# Recognition of a probable thioesterase by a minibinder

The target is a probable 4-hydroxybenzoyl-CoA thioesterase from Planctomycetota.

Target sequence: MNDSASDGAPTQRAPVYQTQRRVEFRDTDAAGIVHFSAFFPMMEAAEHEFLRSVGIPVMPHHESEERLTWPRVAASSDFHGPARFEDILQIDLHVDRIGQSSISYRFELTCEGRRIATGKITAVCCDLKAGGKLVKTNVPDDLRQRLSGPQND

Starting minibinder sequence: GRRRERVFRFPEPPGQSFDDADAELVYDRRARSATARFPPDAPSSFLLRLALESAREFLAEAGDGVLRIVVRVRPRGRDLEVTVRDES

This is the structural model for those sequences.
């Protein structure tokens, strides 16, 4: 993105993952409008689908003492316009930053080109130790590459 | 209005242990935004789900435009006690 503006222009970077979700009755209030609370499960699902798509288990357990998990420490959303029952939401997922031990995601939810919501999730890379405790750890370099998205295609 | 609270009790998930933890969800209707914060060792997906489900119920009766929900986790033996409170 150039430093002057992005108004009226497409975003500079492609999302690392894209998915769609139909608005169902459970997502809506009595007026048939998506309730704010429904966007967070949609974003979480997209985050998990992305992790799977790049070969990173959401919650790997079992045999390994090195069992990385991604607990969320923050989630937020801004709401730009209504979505209604039967609307198809396009969900674009971007990785805004990969820190030493954290990852920050940005979500753009649109319906037929209209902005519906934007969201952010920050997760921390943790090692799940014996006894069930989480210890913050560095994002491994090989995972850092996968989390940056495909470079060709 | 009147404070509202929901209390849940769940078996502690196998292979995980939790300490006392508090999480927060704030929804501001006028700012058109919602924000949630979690300690890193909390079961954040589960707590957020409970907070969001409670928010739908609480908002049906709220009139002020800002909703603050605090979710508190307290281990009780092999169970987790989870309290969801409207603290608007």
């Amino acid at each position: 993105m150039n430093d002057s503006a992005s108004d009226g222009a497409p975003t500079q970077r492609a999302p690392v993952y894209q998915t769609q979700r139909r608005v169902e009755f459970r997502d809506t209030d009595a007026a048939g409008i998506v309730h704010f609370s429904a966007f967070f499960p949609m974003m979480e699902a997209a985050e998990h689908e992305f992790l799977r798509s790049v070969g990173i288990p959401v919650m790997p357990h079992h045999e390994s003492e090195e069992r990385l998990t991604w607990p969320r420490v923050a989630a937020s959303s801004d709401f730009h316009g209504p979505a209604r029952f039967e609307d198809i939401l396009q969900i674009d997922l971007h990785v805004d930053r990969i820190g030493q031990s954290s990852i920050s995601y940005r979500f753009e939810l649109t319906c037929e080109g209209r902005r519906i919501a934007t969201g952010k999730i920050t997760a921390v890379c943790c090692d799940l130790k014996a006894g069930g405790k989480l210890v913050k750890t560095n994002v491994p370099d090989d995972l850092r590459q996968r989390l940056s998205g495909p470079q060709n295609d | 209005g009147r404070r509202r609270e929901r209390v849940f009790r769940f078996p502690e998930p196998p292979g995980q242990s939790f300490d006392d933890a508090d999480a927060e969800l704030v929804y501001d209707r006028r700012a058109r935004s919602a924000t949630a914060r979690f300690p890193p060792d909390a079961p954040s997906s589960f707590l957020l789900r409970l907070a969001l489900e409670s928010a739908r119920e609480f908002l049906a009766e709220a009139g002020d435009g800002v909703l603050r929900i605090v979710v508190r986790v307290r281990p009780r033996g092999r169970d987790l006690e989870v309290t969801v409170r409207d603290e608007s």

All structures and outcomes described here are computed predictions, and none has been measured.

## The pairing strand and its neighbors

The first candidate carries Phe38Arg and Leu59Met. In the binder's third strand, Phe38 rests against target Arg72 and Val73 and shares a backbone hydrogen bond with Val73, while Leu59, in the first helix, touches target Phe36. Should these substitutions be adopted, the target is predicted to be held far more weakly. The variant cannot be placed reliably on the target. A charge replacing a packed ring is a plausible cause, though the two changes are not separated here.

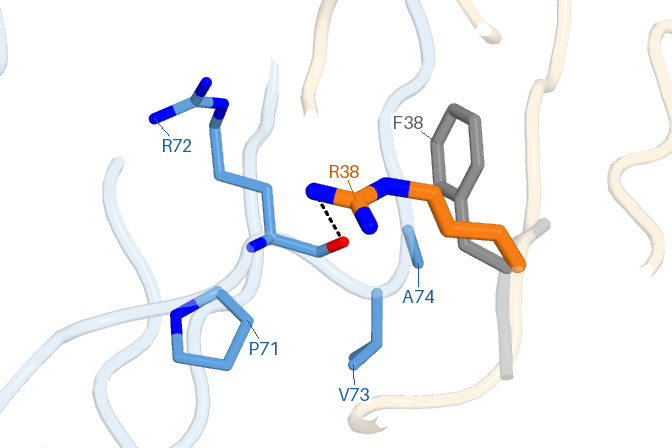
Phe38Arg near target Pro71, Arg72, Val73 and Ala74, with the old side chain gray, the new one orange and target residues blue. Dashes in these pictures mark polar contacts in a single prediction; the discussion ignores those that don't recur across predictions.

Next come Tyr27Gln and Ala34Pro, in the second and third strands. Both original residues touch target Phe36 and Phe79; Ala34 also meets target Phe40 and pairs with the backbone of Ser77. Predicted binding with these substitutions worsens sharply, and no dependable binding geometry emerges. Proline lacks the amide hydrogen used in strand pairing, and glutamine gives up an aromatic surface, so either could be responsible.

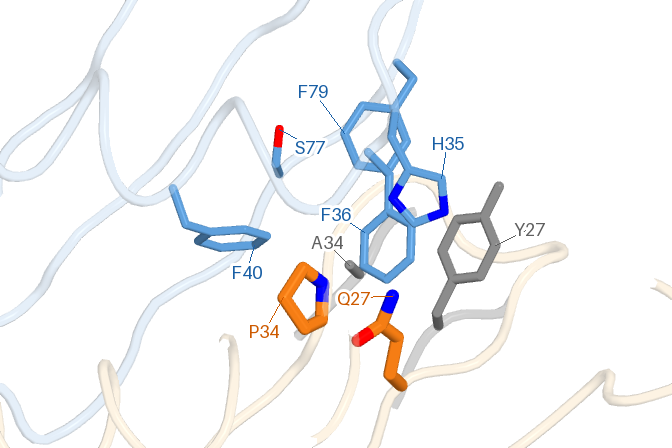
Ala34Pro and Tyr27Gln, overlaid on the earlier pose, near target Phe36, Phe40, Ser77 and Phe79.

Glu12Ala and Phe46Tyr alter a loop residue and a first-helix residue, neither in lasting contact with the target. With this pair on the binder, predicted binding is up, and the candidate replaces the starting design as the incumbent. The new side chains make no persistent contact either, but binder Gln16 now lies against target Leu128 and Leu134. The benefit may be indirect and cannot be assigned to either substitution alone.

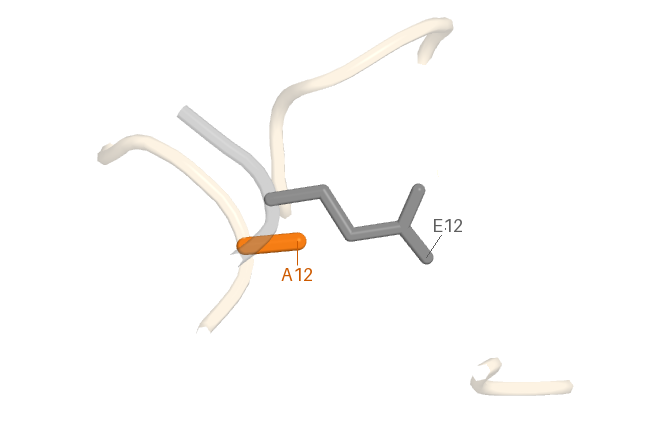
Glu12Ala, with no target residue near enough to be drawn.

Ala36Ile enlarges a third-strand residue whose backbone hydrogen bonds to that of target Ala75. Set against the incumbent, the variant is found inferior in computed binding. Isoleucine keeps the hydrogen bond and adds contact with target Phe40. A branched side chain may crowd the junction of the paired strands, costing more than the added contact returns.

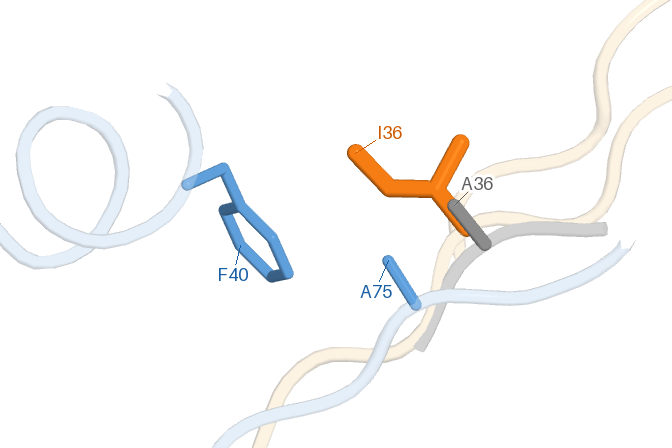
Ala36Ile beside target Phe40 and Ala75.

## The helix face and the adjoining strand

Arg56Lys changes a helix residue that hydrogen bonds to the backbone of target Thr28 and leans on His35. The verdict is essentially unchanged predicted binding, and the incumbent keeps arginine. Lysine loses the hydrogen bond and only grazes target His35 and Ser37, suggesting that this polar contact contributes little net stability.

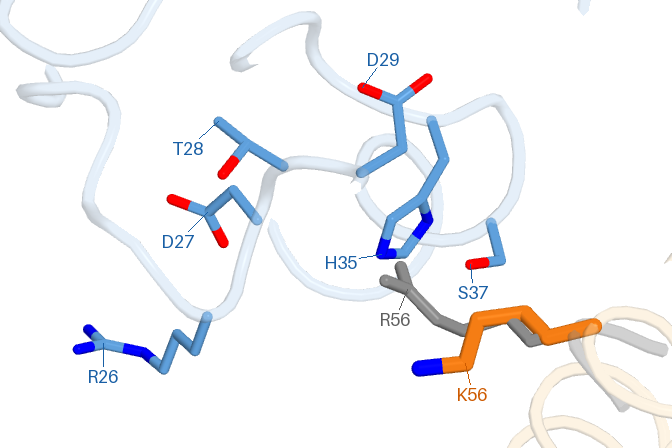
Arg56Lys near target Arg26, Thr28, His35 and Ser37.

Phe38Tyr adds a hydroxyl to the strand residue whose ring lies against target Arg72 and Val73. The computed reading is probably a large loss in affinity. Tyrosine retains both contacts and the backbone hydrogen bond to Val73, although binder Gln16 leaves target Leu128 and Leu134. The local contacts do not explain so large an effect; one possibility is that the site poorly accommodates a polar group that must shed water to enter.

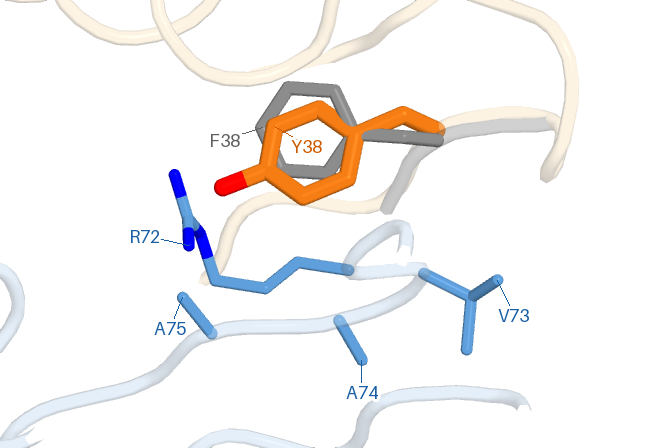
Phe38Tyr beside target Arg72, Val73, Ala74 and Ala75.

Leu48His and Leu52Arg replace leucines on successive helical turns. Both touch target Phe40, and Leu52 also meets target Ser37. Should the pair be adopted, a much weaker hold on the target is expected. His48 still reaches Phe40, but Arg52 lies against target Pro41 instead. Binder Tyr27 trades target Phe79 for Ser37, binder Ala34 loses target Phe36, and binder Ser45 loses its hydrogen bond to target Arg72. Polar groups probably disturb the nonpolar packing around Phe40, and new contacts from binder Ser17 to target Gly131 and Gly132 do not compensate.

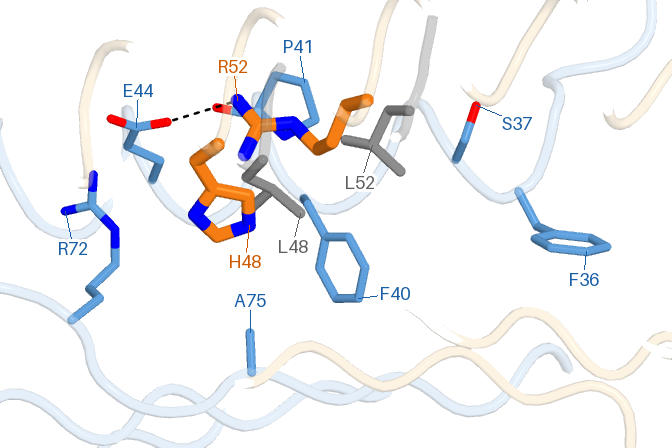
Leu48His and Leu52Arg near target Ser37, Phe40, Pro41 and Glu44.

## The loops and the rim

Pro39Glu lies in the loop after the third strand, where proline just brushes target Arg72. Modelled binding with this substitution worsens. Glutamate finds no lasting partner, though binder Ser17 gains a hydrogen bond to the backbone of target Gly131. Proline may matter mainly by restraining the backbone next to binder Phe38.

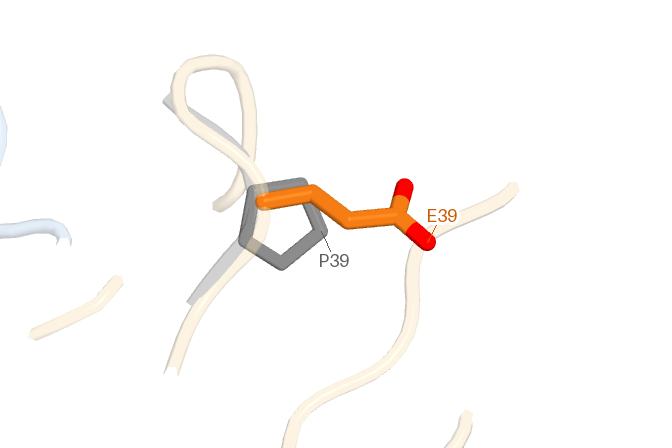
Pro39Glu, with no target residue within drawing range.

Gly65Ala adds a methyl group at a loop position that has no stable target contact. With Gly65Ala on the binder, predicted binding rises above the incumbent's, and the substitution is carried forward alongside Glu12Ala and Phe46Tyr. Alanine does not engage the target either. Binder Gln16 parts from target Leu128 and Leu134, and binder Ser17 loses its backbone hydrogen bond with target Gly132, so contacts do not account for the gain. Reduced loop flexibility is one possible explanation.

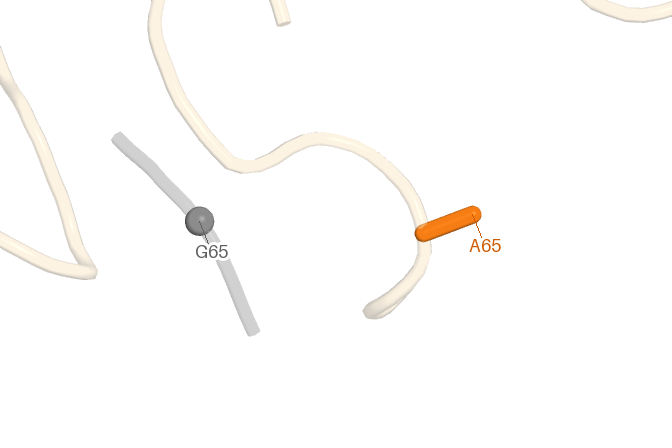
Gly65Ala, with the old binder overlaid on the new pose and no target residue close enough to show.

Thr35Leu changes a third-strand residue that sits against target Ser76. Compared with the new incumbent, the variant is about equal in predicted binding and is not retained. Leucine touches the same serine, which suggests that neither the threonine hydroxyl nor extra nonpolar bulk matters much here.

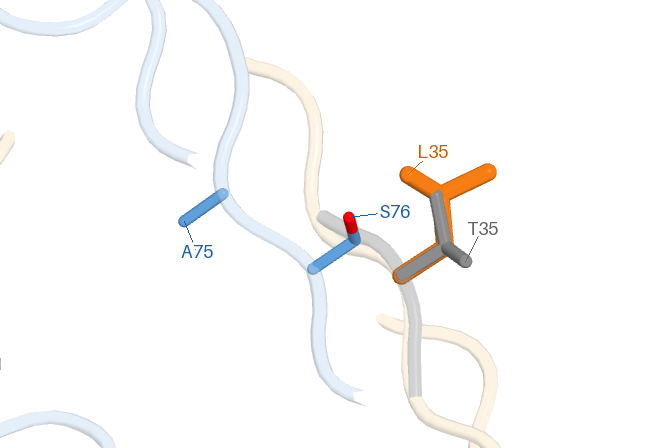
Thr35Leu beside target Ala75 and Ser76.

Asp41Glu lengthens an acidic loop residue in glancing contact with target Leu134. The computed verdict is little change in binding, so aspartate stays. Glutamate reaches target Leu134, Val135 and Lys136 and hydrogen bonds to the Lys136 backbone. The cost of ordering a longer side chain may cancel what these contacts provide.

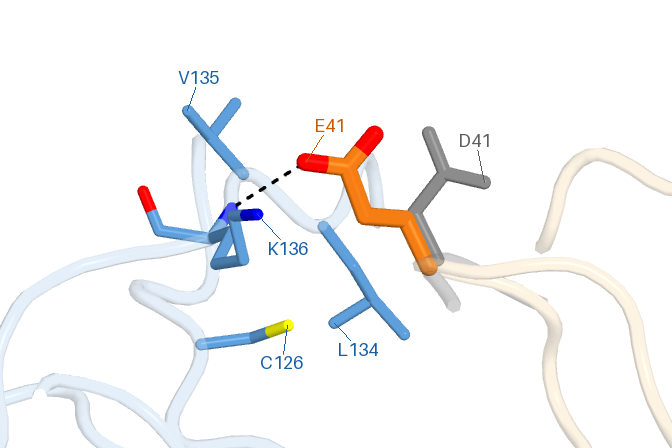
Asp41Glu near target Cys126, Leu134, Val135 and Lys136.

Ala42Val enlarges the next loop residue, which only skims target Pro71. The prediction reads as probably no real difference in affinity, and alanine is kept. Valine touches Pro71 just as lightly, so its added carbons apparently bury little more of the target.

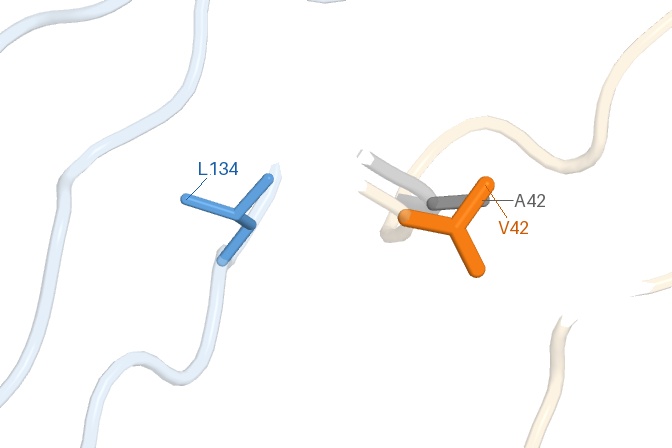
Ala42Val with target Leu134.

## The start of the helix

Ser45Gln replaces a helix residue that hydrogen bonds to target Glu44 and Arg72. Should it be adopted, the target is expected to be held about equally tightly; the incumbent therefore stands. Glutamine bonds to the backbone of target Trp70 instead, perhaps exchanging one polar arrangement for another of similar worth.

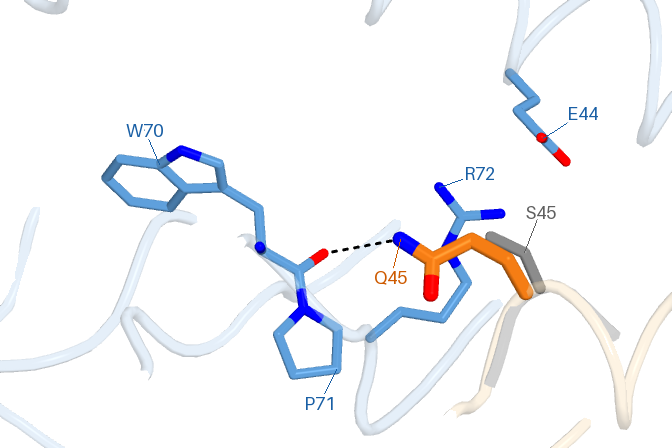
Ser45Gln among target Glu44, Trp70, Pro71 and Arg72.

Ser44Phe alters the neighboring serine, which nestles against target Arg72 and hydrogen bonds to its backbone. Set against the incumbent, this variant shows inferior predicted binding. The ring touches target Arg72 and Ala75, but the hydrogen bond is gone. Elsewhere, binder Pro40 gains contact with target Val73, while binder Arg32 no longer rests on target Phe79. The lost bond, or a shift forced by the larger side chain, may explain the decline.

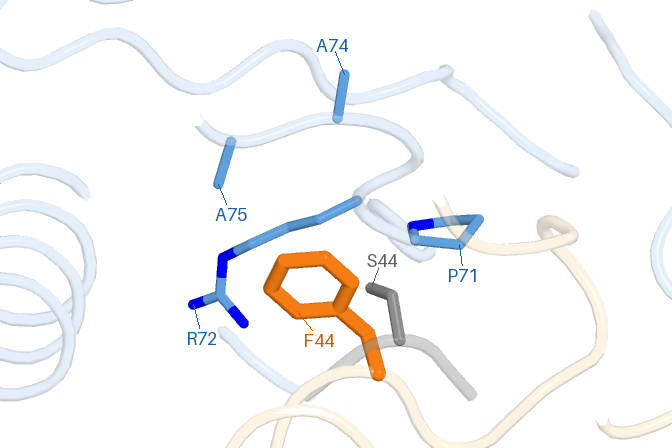
Ser44Phe near target Pro71, Arg72, Ala74 and Ala75.

Leu48Lys puts a positive charge where leucine meets target Phe40. Binding with this substitution is predicted to worsen. Lysine leaves the ring and forms a salt bridge with target Glu44, which also brings it near the positive charge of target Arg72. That repulsion and the lost nonpolar contact probably outweigh both the ion pair and a new contact between binder Leu25 and target Phe36.

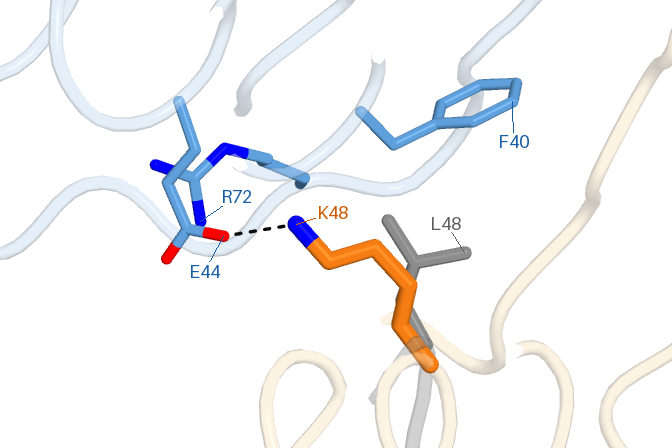
Leu48Lys among target Phe40, Glu44 and Arg72.

## Strand and helix together

Arg32Lys is combined with Leu59Met. In the third strand, Arg32 lies against target Phe79 and pairs with its backbone; in the helix, Leu59 touches target Phe36. With both on the binder, predicted binding is flat against the incumbent, and neither is kept. Lys32 preserves only the backbone bond, while Met59 touches target His35 as well as Phe36. Binder Leu25 also reaches Phe36, and binder Ser45 loses its bond to target Glu44. This apparent tolerance of methionine points to Phe38Arg as the likelier source of the first candidate's loss.

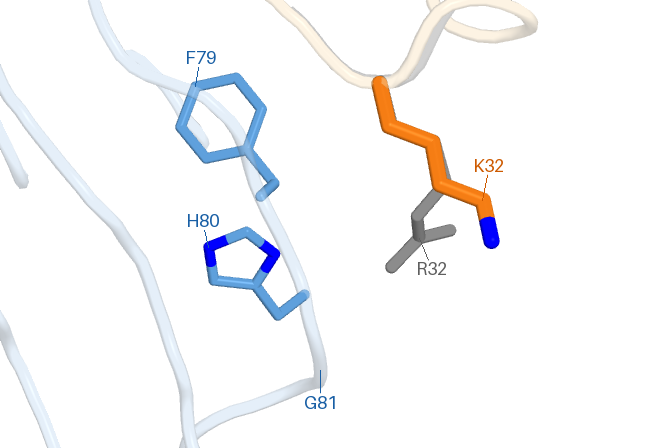
Arg32Lys beside target Phe79, His80 and Gly81.

Phe38His and Leu52Ala change the strand residue lying on target Arg72 and Val73 and the helix residue covering target Ser37 and Phe40. Set against the incumbent, the variant is far inferior in computed binding. His38 keeps the old contacts and adds a hydrogen bond to the Arg72 backbone, whereas Ala52 reaches only Ser37. Binder Leu25 now touches target Phe40, and binder Ser45 loses its bond to target Arg72. A more polar ring, poorer coverage of Phe40, or both could be responsible.

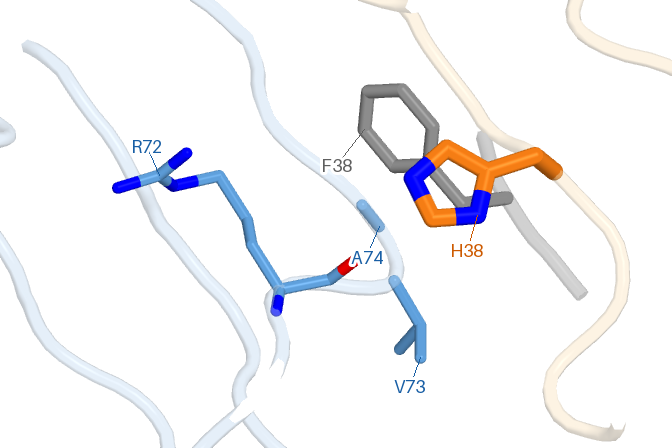
Phe38His beside target Arg72, Val73 and Ala74.

## The interface as a whole

The best design carries Glu12Ala, Phe46Tyr and Gly65Ala. Its interface is modelled with confidence, and it is predicted to bind far better than the starting design, although none of these residues makes sustained contact with the target.

Final sequence: GRRRERVFRFPAPPGQSFDDADAELVYDRRARSATARFPPDAPSSYLLRLALESAREFLAEAGDAVLRIVVRVRPRGRDLEVTVRDES

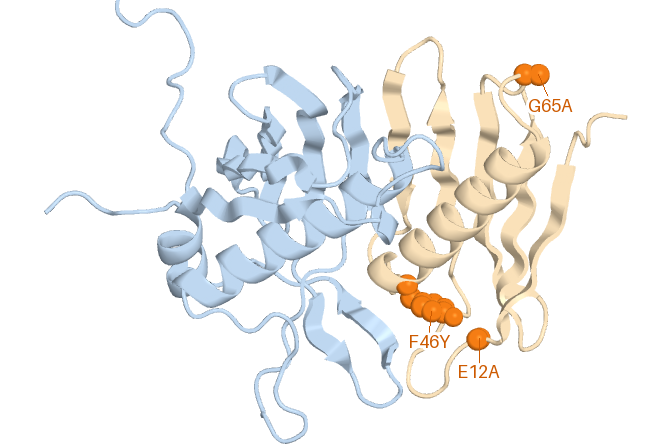
The final complex, with the target pale blue, the binder pale orange and side chains that differ from the start as orange spheres.

The predictions favor a binder strand whose residues 32, 34, 36 and 38 pair with the backbone of target Phe79, Ser77, Ala75 and Val73, respectively. Small alanines suit positions 34 and 36, and position 38 prefers the nonpolar ring of phenylalanine, where even an added hydroxyl is costly. Alongside the strand, binder Tyr27, Leu48, Leu52 and Leu59 supply aromatic and aliphatic cover for target Phe36, Phe40 and Phe79. A small hydrogen-bonding serine is favored at binder position 44, and proline at 39. Positions 32, 35, 41, 42, 45, 56 and 59 accept the alternatives tried without clear benefit.

The predictions argue against polar groups at binder positions 38 and 48, and against bulk at 36 and 44. Proline within the pairing strand and the loss of Tyr27 or Leu52 are also suspect, though these appear only in paired substitutions. Extra contacts alone do not ensure better predicted binding to this target, and the favored designs preserve the strand pairing and nonpolar face while changing residues outside them.